# Residue replacements in a nanobody against a DUF7665 domain-containing protein

Target, a DUF7665 domain-containing protein from Betaproteobacteria: MMRDKEALDTHLCSGRFLAGAAKCRWRLVQVQWPLVYIEVGARDGRRFTLRFECTGYPEAAPSATLWDSGSQQQLPAALWPRGGRVSQVFNPGWKGGAALYLPCDRESIPGHSNWLTEHPWLIWNPSRGLLQYIEAVCEVLQSHELAYEVA

Starting binder, a 123-residue nanobody (VHH): EVQLVESGGGLVQPGGSLRLSCAASGFTFSKSWMSWVRQAPGKGLEWVATINPDGSDIDYVDSVQGRFTISRDNAKKSLYLQMNSLRAEDTAVYYCARPTPKDPINFESYFKRGQGTLVTVSS

Modelled complex:
Amino acid sequence: MMRDKEALDTHLCSGRFLAGAAKCRWRLVQVQWPLVYIEVGARDGRRFTLRFECTGYPEAAPSATLWDSGSQQQLPAALWPRGGRVSQVFNPGWKGGAALYLPCDRESIPGHSNWLTEHPWLIWNPSRGLLQYIEAVCEVLQSHELAYEVA
Amino acid sequence: EVQLVESGGGLVQPGGSLRLSCAASGFTFSKSWMSWVRQAPGKGLEWVATINPDGSDIDYVDSVQGRFTISRDNAKKSLYLQMNSLRAEDTAVYYCARPTPKDPINFESYFKRGQGTLVTVSS
């Protein structure tokens, strides 16, 4: 059994993760190490599944995409959430949709050394672990900038 | 096999106090995160409090913050919940729980829990 999965298990036992799970802010869907699937809620009631690629966890940051559990593939770009900052973070053109545009994403730090000073709290912190990333995603999806689906 | 046995529940008036205990066996208690969860009649399972192996990382649901205190004694393999300033909405079956975040089907399956101990807060 890989030691980095053991670190994930510890991080998912934290009170902050359990509080959010109990309030349905997020839900652990599945672990197929090094892949971890977390469902999160958006302001408009939609739920999105993140697939985290966790190779090197926790010292290396994970990288995430939006996932369609029904078809077992990356969520089609047309279904990605939109609106202001939401569109900046959830950008299907960034790395072909294989990463989110966040300082806590392994694939998004290269070329953004300015984030070390501009967004220090969002820079990946191995001690906070996956919950850091999950909370960053939830904050974006709960933003007033989220464009709601048309009924 | 993992066994968790809760005790200390009972009938108490609003504003009163109770101390719940949990005896654990069948796993390495001193290396495990532990939680209290509760279920009010006809409601779903609610997370109440969590404590890490050495007691340095503790958290509570907002509705009990400042009133409840989780603690553990690793030498006795025991988990505790001190409940003060009890309110009618605290009425529930309380479970000692070990988080098992490997194969959750739903929130309730996230925990291995005991049989529970009933706390009734009523005049």

The site comprised a largely helical stretch of the target between D9 and K23, and a strand from L28 to V31. Numbering is sequential along each chain and follows no antibody scheme, and residues belong to the binder unless assigned to the target. All structures and effects on binding were computed, not measured.

In the starting design, W33 (CDR1), W47 (framework), T50 and D59 (CDR2) and several CDR3 residues lay against the helical stretch, while framework D62 formed a salt bridge with target K23. Each mutant was built from, and compared with, the best design so far, termed the incumbent.

## Y110->V + F111->E

Y110->V + F111->E decreased predicted affinity relative to the starting design. In CDR3, Y110 had hydrogen-bonded to the backbone of target L12 and rested on target F17, L18 and L28, while F111 grazed target L18. The mutant could not be placed reliably. Less aromatic surface and a new charge probably suited this hydrophobic patch poorly, although the two effects were not separated.

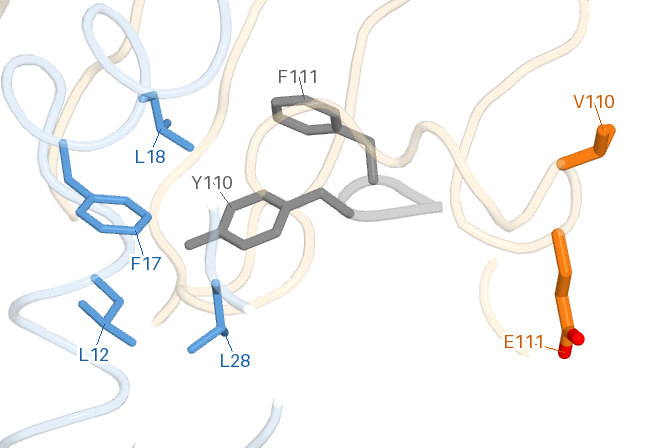
Y110->V + F111->E laid onto the earlier pose, with old side chains gray, new ones orange, and target L12, F17, L18 and L28 blue. These views use one predicted model apiece and draw its polar contacts as dashes; the text goes by what most predictions agree on, which may be fewer bonds.

## W33->M + D59->Q + P99->I

With W33->M + D59->Q + P99->I in place, the binder was predicted to bind worse. W33 had covered target C13 and S14, D59 had met target G15, and CDR3 P99 had touched target C13. No dependable pose emerged, and any of the three replacements could have disturbed the fit around this short segment.

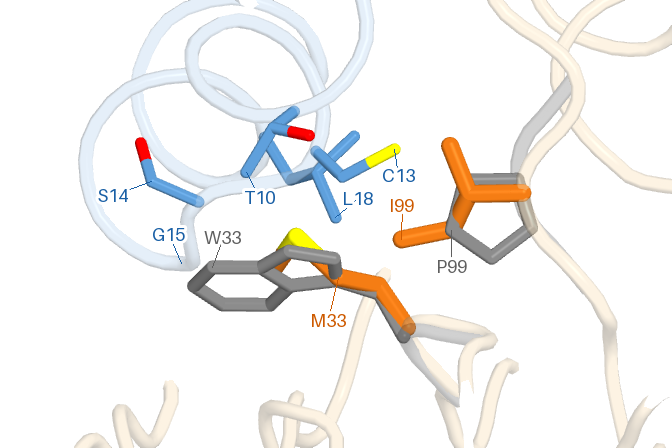
W33->M + P99->I laid onto the earlier pose, beside target T10, C13, S14, G15 and L18.

## D59->N

The sequence containing D59->N was modelled as binding more loosely. The replacement removed a negative charge beside target G15 with little change in shape. Weaker attraction to nearby target R16 was one possible cause, but the mutant's placement was too uncertain to tell.

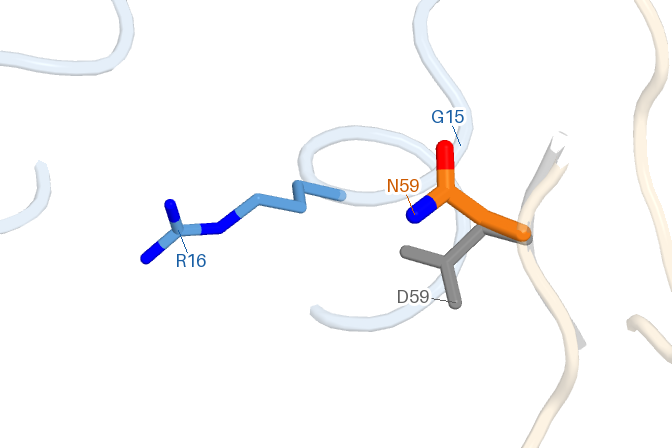
D59->N beside target G15 and R16.

## W33->N + K102->S + F107->T

Predicted affinity fell with W33->N + K102->S + F107->T. Small polar groups replaced the W33 rings on target C13 and S14 and the CDR3 F107 ring on target A21 and A22; K102 had only brushed target V31. Lost nonpolar contact was a plausible cause, with no reliable pose to confirm it.

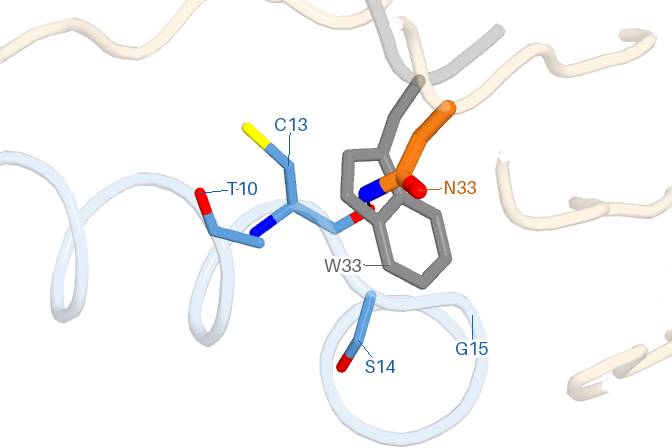
W33->N beside target T10, C13, S14 and G15.

## D103->G + P104->V

With D103->G + P104->V, the binder was expected to bind better, and it became the incumbent. In CDR3, D103 had made no steady contact, whereas G103 lightly touched target L28, V29 and Q30. P104 had leaned on target L28; V104 formed a backbone hydrogen bond to target R27 and paired its backbone with that of target L28. Valine supplies the amide hydrogen that proline lacks, and glycine adds flexibility, so either or both may have helped the loop meet the strand.

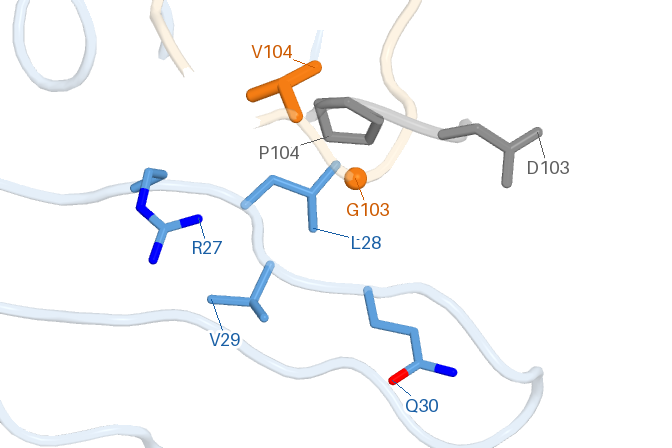
D103->G + P104->V beside target R27, L28, V29 and Q30.

## W33->S + K102->S + G103->D

The sequence containing W33->S + K102->S + G103->D was predicted to bind far more loosely than the new incumbent, and had no well-defined pose. It removed the aromatic cover of target C13 and S14, shortened a lysine that grazed target L28, and restored aspartate beside the strand. Both parts of the interface may therefore have suffered.

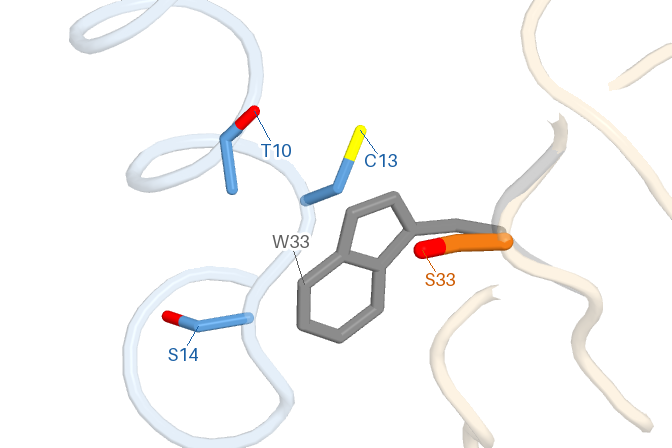
W33->S laid onto the earlier pose, beside target T10, C13 and S14.

## K102->L + G103->Y + F107->M

K102->L + G103->Y + F107->M sharply decreased computed affinity. K102 and G103 had skimmed the target strand, and F107 had rested on target A21 and A22. Tyrosine may have crowded the approach to the strand, but three simultaneous replacements and an uncertain pose left the cause open.

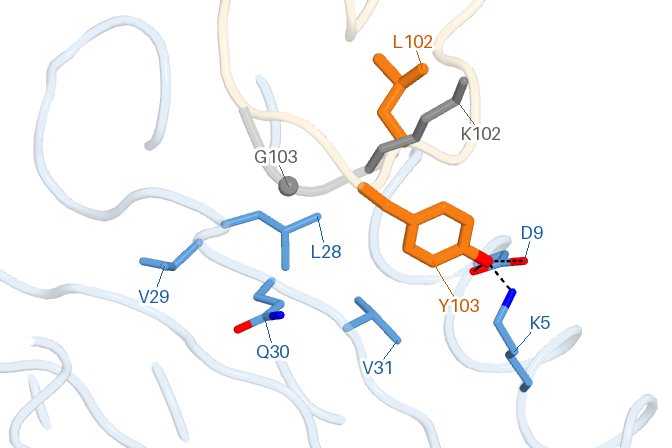
K102->L + G103->Y beside target K5, D9 and L28 to V31.

## F107->E

With F107->E alone, the binder was predicted to bind worse and could not be positioned with confidence. The methyl groups of target A21 and A22, which had supported the phenyl ring, presumably offered little to a carboxylate.

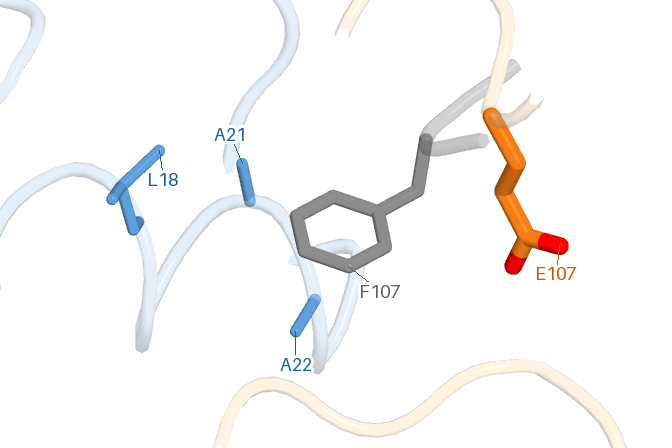
F107->E laid onto the earlier pose, beside target L18, A21 and A22.

## W33->Y + D59->N + N106->T

The sequence containing W33->Y + D59->N + N106->T was modelled as binding more tightly and became the incumbent. Y33 kept an aromatic ring on target C13 and S14 and also reached target T10. N59 retained target G15 and added both packing and a hydrogen bond to the backbone at target R16. Position 106 made no steady contact before or after.

Elsewhere in CDR3, G103 gained a backbone-to-backbone hydrogen bond with target V31, V104 settled against target Q30, and I105 against target L28. No single replacement could be credited. Because D59->N alone had been unfavorable earlier, its effect either depended on context or was outweighed here.

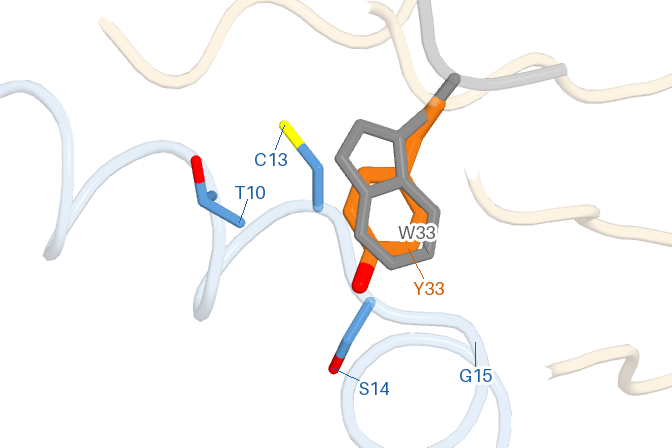
W33->Y beside target T10, C13, S14 and G15.

## T50->S + V104->K

Predicted affinity dropped steeply with T50->S + V104->K. T50 had fitted against target G15 and L18, which S50 scarcely reached. K104 only grazed target V29 and Q30, where valine had packed against the latter, and N59 lost its packing on target R16. The two compact, branched side chains probably filled these spaces better than their replacements.

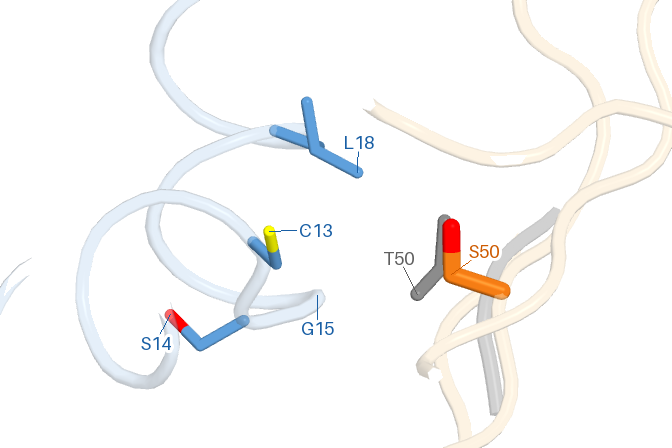
T50->S beside target C13, S14, G15 and L18.

## T50->N + D57->N + G103->A

With T50->N + D57->N + G103->A, the binder was expected to bind far worse, and no trustworthy pose was found. In the incumbent, CDR2 D57 formed a salt bridge with target R16, which neutral asparagine cannot make. The mutant also put a polar amide near target L18 and added a methyl group to the residue bonded to target V31. Each could have contributed.

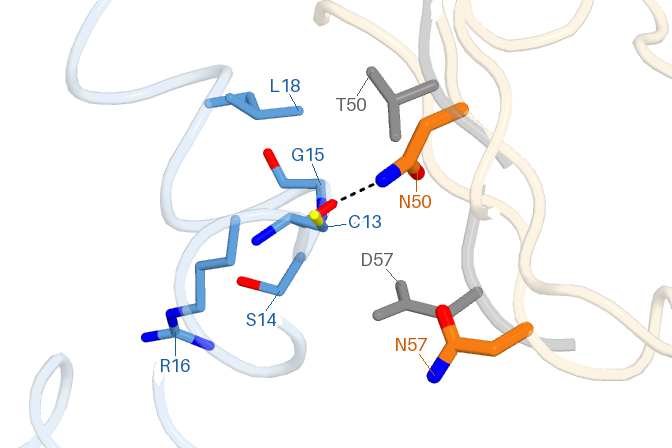
T50->N + D57->N beside target C13, S14, G15, R16 and L18.

## P99->E

The sequence containing P99->E was predicted to bind much more loosely. P99 had sat against target C13, but the mutant adopted a different pose, in which E99 merely brushed target V150. Charge at a nonpolar contact, or loss of proline's restraint on CDR3, may have disfavored the earlier arrangement.

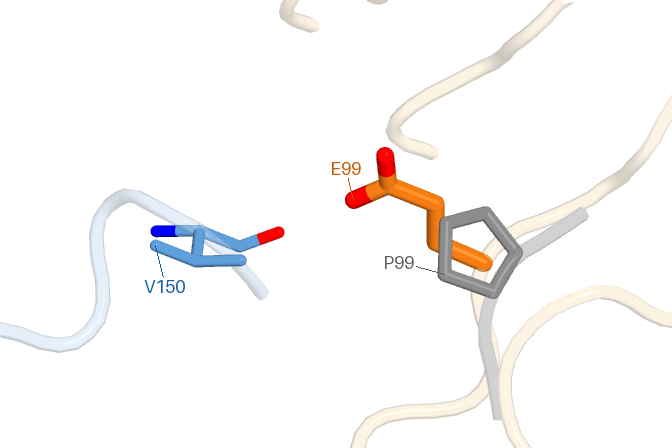
P99->E beside target V150, with the old binder laid onto the new pose.

## G103->L

G103->L greatly decreased modelled affinity and left the pose unresolved. Glycine had paired with the backbone of target V31, a close approach that may leave no room for a side chain or require backbone angles that favor glycine. This isolated replacement agreed with the earlier mutants that had aspartate, tyrosine or alanine here.

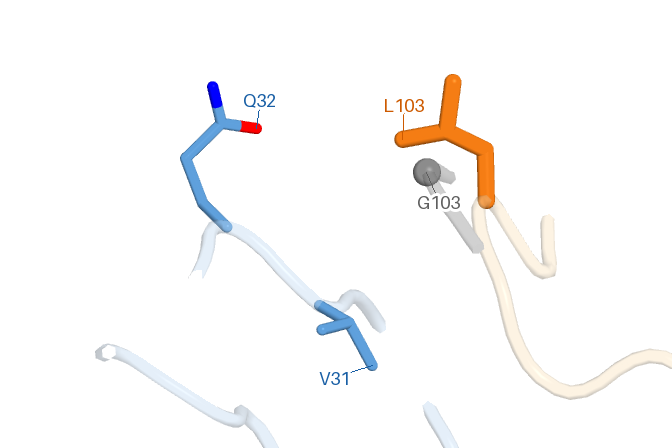
G103->L beside target V31 and Q32.

## I58->T

With I58->T in place, the binder was predicted to bind better and became the incumbent. Neither residue at this CDR2 position, between D57 and N59, touched the target steadily, so the contacts did not explain the gain.

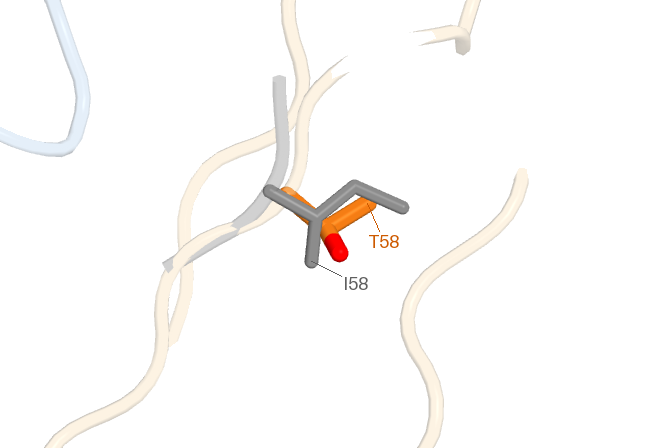
I58->T, with no target residue close enough to be drawn.

## D57->E + G103->S + V104->P

The sequence containing D57->E + G103->S + V104->P was computed to bind far more loosely. E57 lost the salt bridge to target R16 despite keeping the charge, S103 lost the hydrogen bond to target V31, and P104 lost contact with target Q30. I105 also gave up its backbone pairing with target V29 and its packing on target V29 and Q30. The loop appeared to have loosened from the strand, and a regained salt bridge from D62 to target K23 did not compensate.

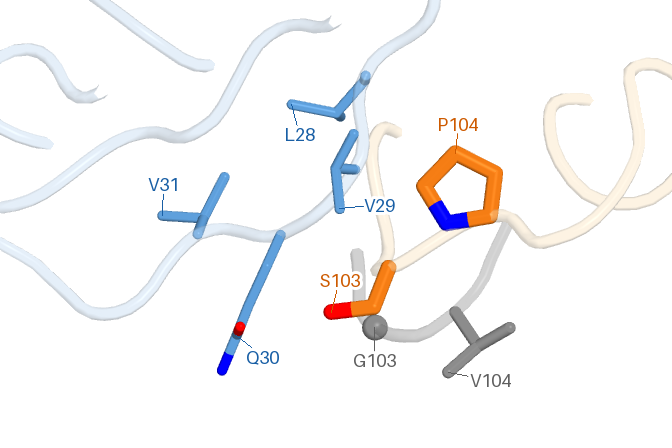
G103->S + V104->P beside target L28 to V31, with the old binder laid onto the new pose.

## T50->Q

T50->Q strongly decreased predicted affinity and yielded no reliable placement. Glutamine was probably too long and polar for the space threonine had occupied against target G15 and L18. Together with the serine and asparagine mutants, which carried other replacements too, this suggested a narrow preference in shape.

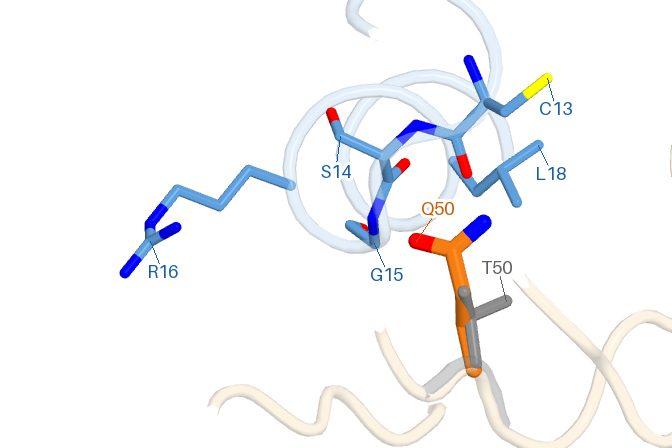
T50->Q laid onto the earlier pose, beside target C13, S14, G15, R16 and L18.

## Final design and preferences of the target

The best design carried W33->Y + I58->T + D59->N + D103->G + P104->V + N106->T. It was predicted to bind far better than the start, with moderate confidence in its interface.

Final sequence: EVQLVESGGGLVQPGGSLRLSCAASGFTFSKSYMSWVRQAPGKGLEWVATINPDGSDTNYVDSVQGRFTISRDNAKKSLYLQMNSLRAEDTAVYYCARPTPKGVITFESYFKRGQGTLVTVSS

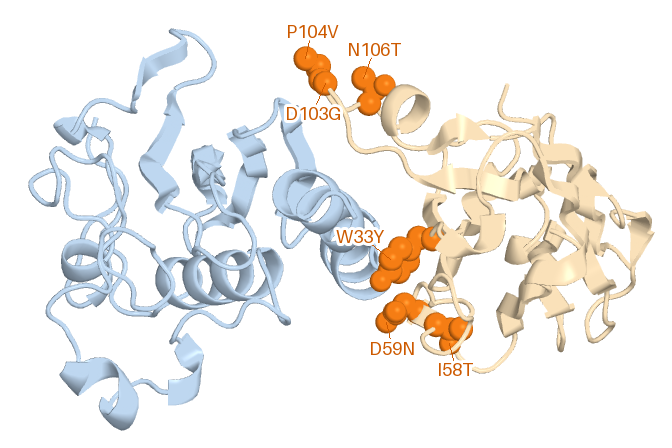
The final complex, with the target pale blue, the binder pale orange, and side chains that differ from the start as orange spheres.

Along the target strand, the predictions favored backbone pairing by CDR3, from G103 to target V31 and from I105 to target V29, with a compact valine at 104. Around target C13, they favored an aromatic residue at 33 and proline at 99, accompanied by P101. Target L18 was covered by W47, T50, Y110 and F111, suggesting a preference for aromatic surface around a small branched residue, although W47, like P101 and I105, was never varied. Target R16 paired with aspartate at 57 and lay against N59, while threonine was preferred at 58 for no evident reason.

The predictions most directly disfavored bulk at 103, glutamine at 50, and glutamate at 99 or 107, although F107 was not among the final contacts. Combined replacements also argued, less decisively, against removing the aromatic rings at 33, 110 and 111, placing proline or lysine at 104, and changing the charge or length of D57.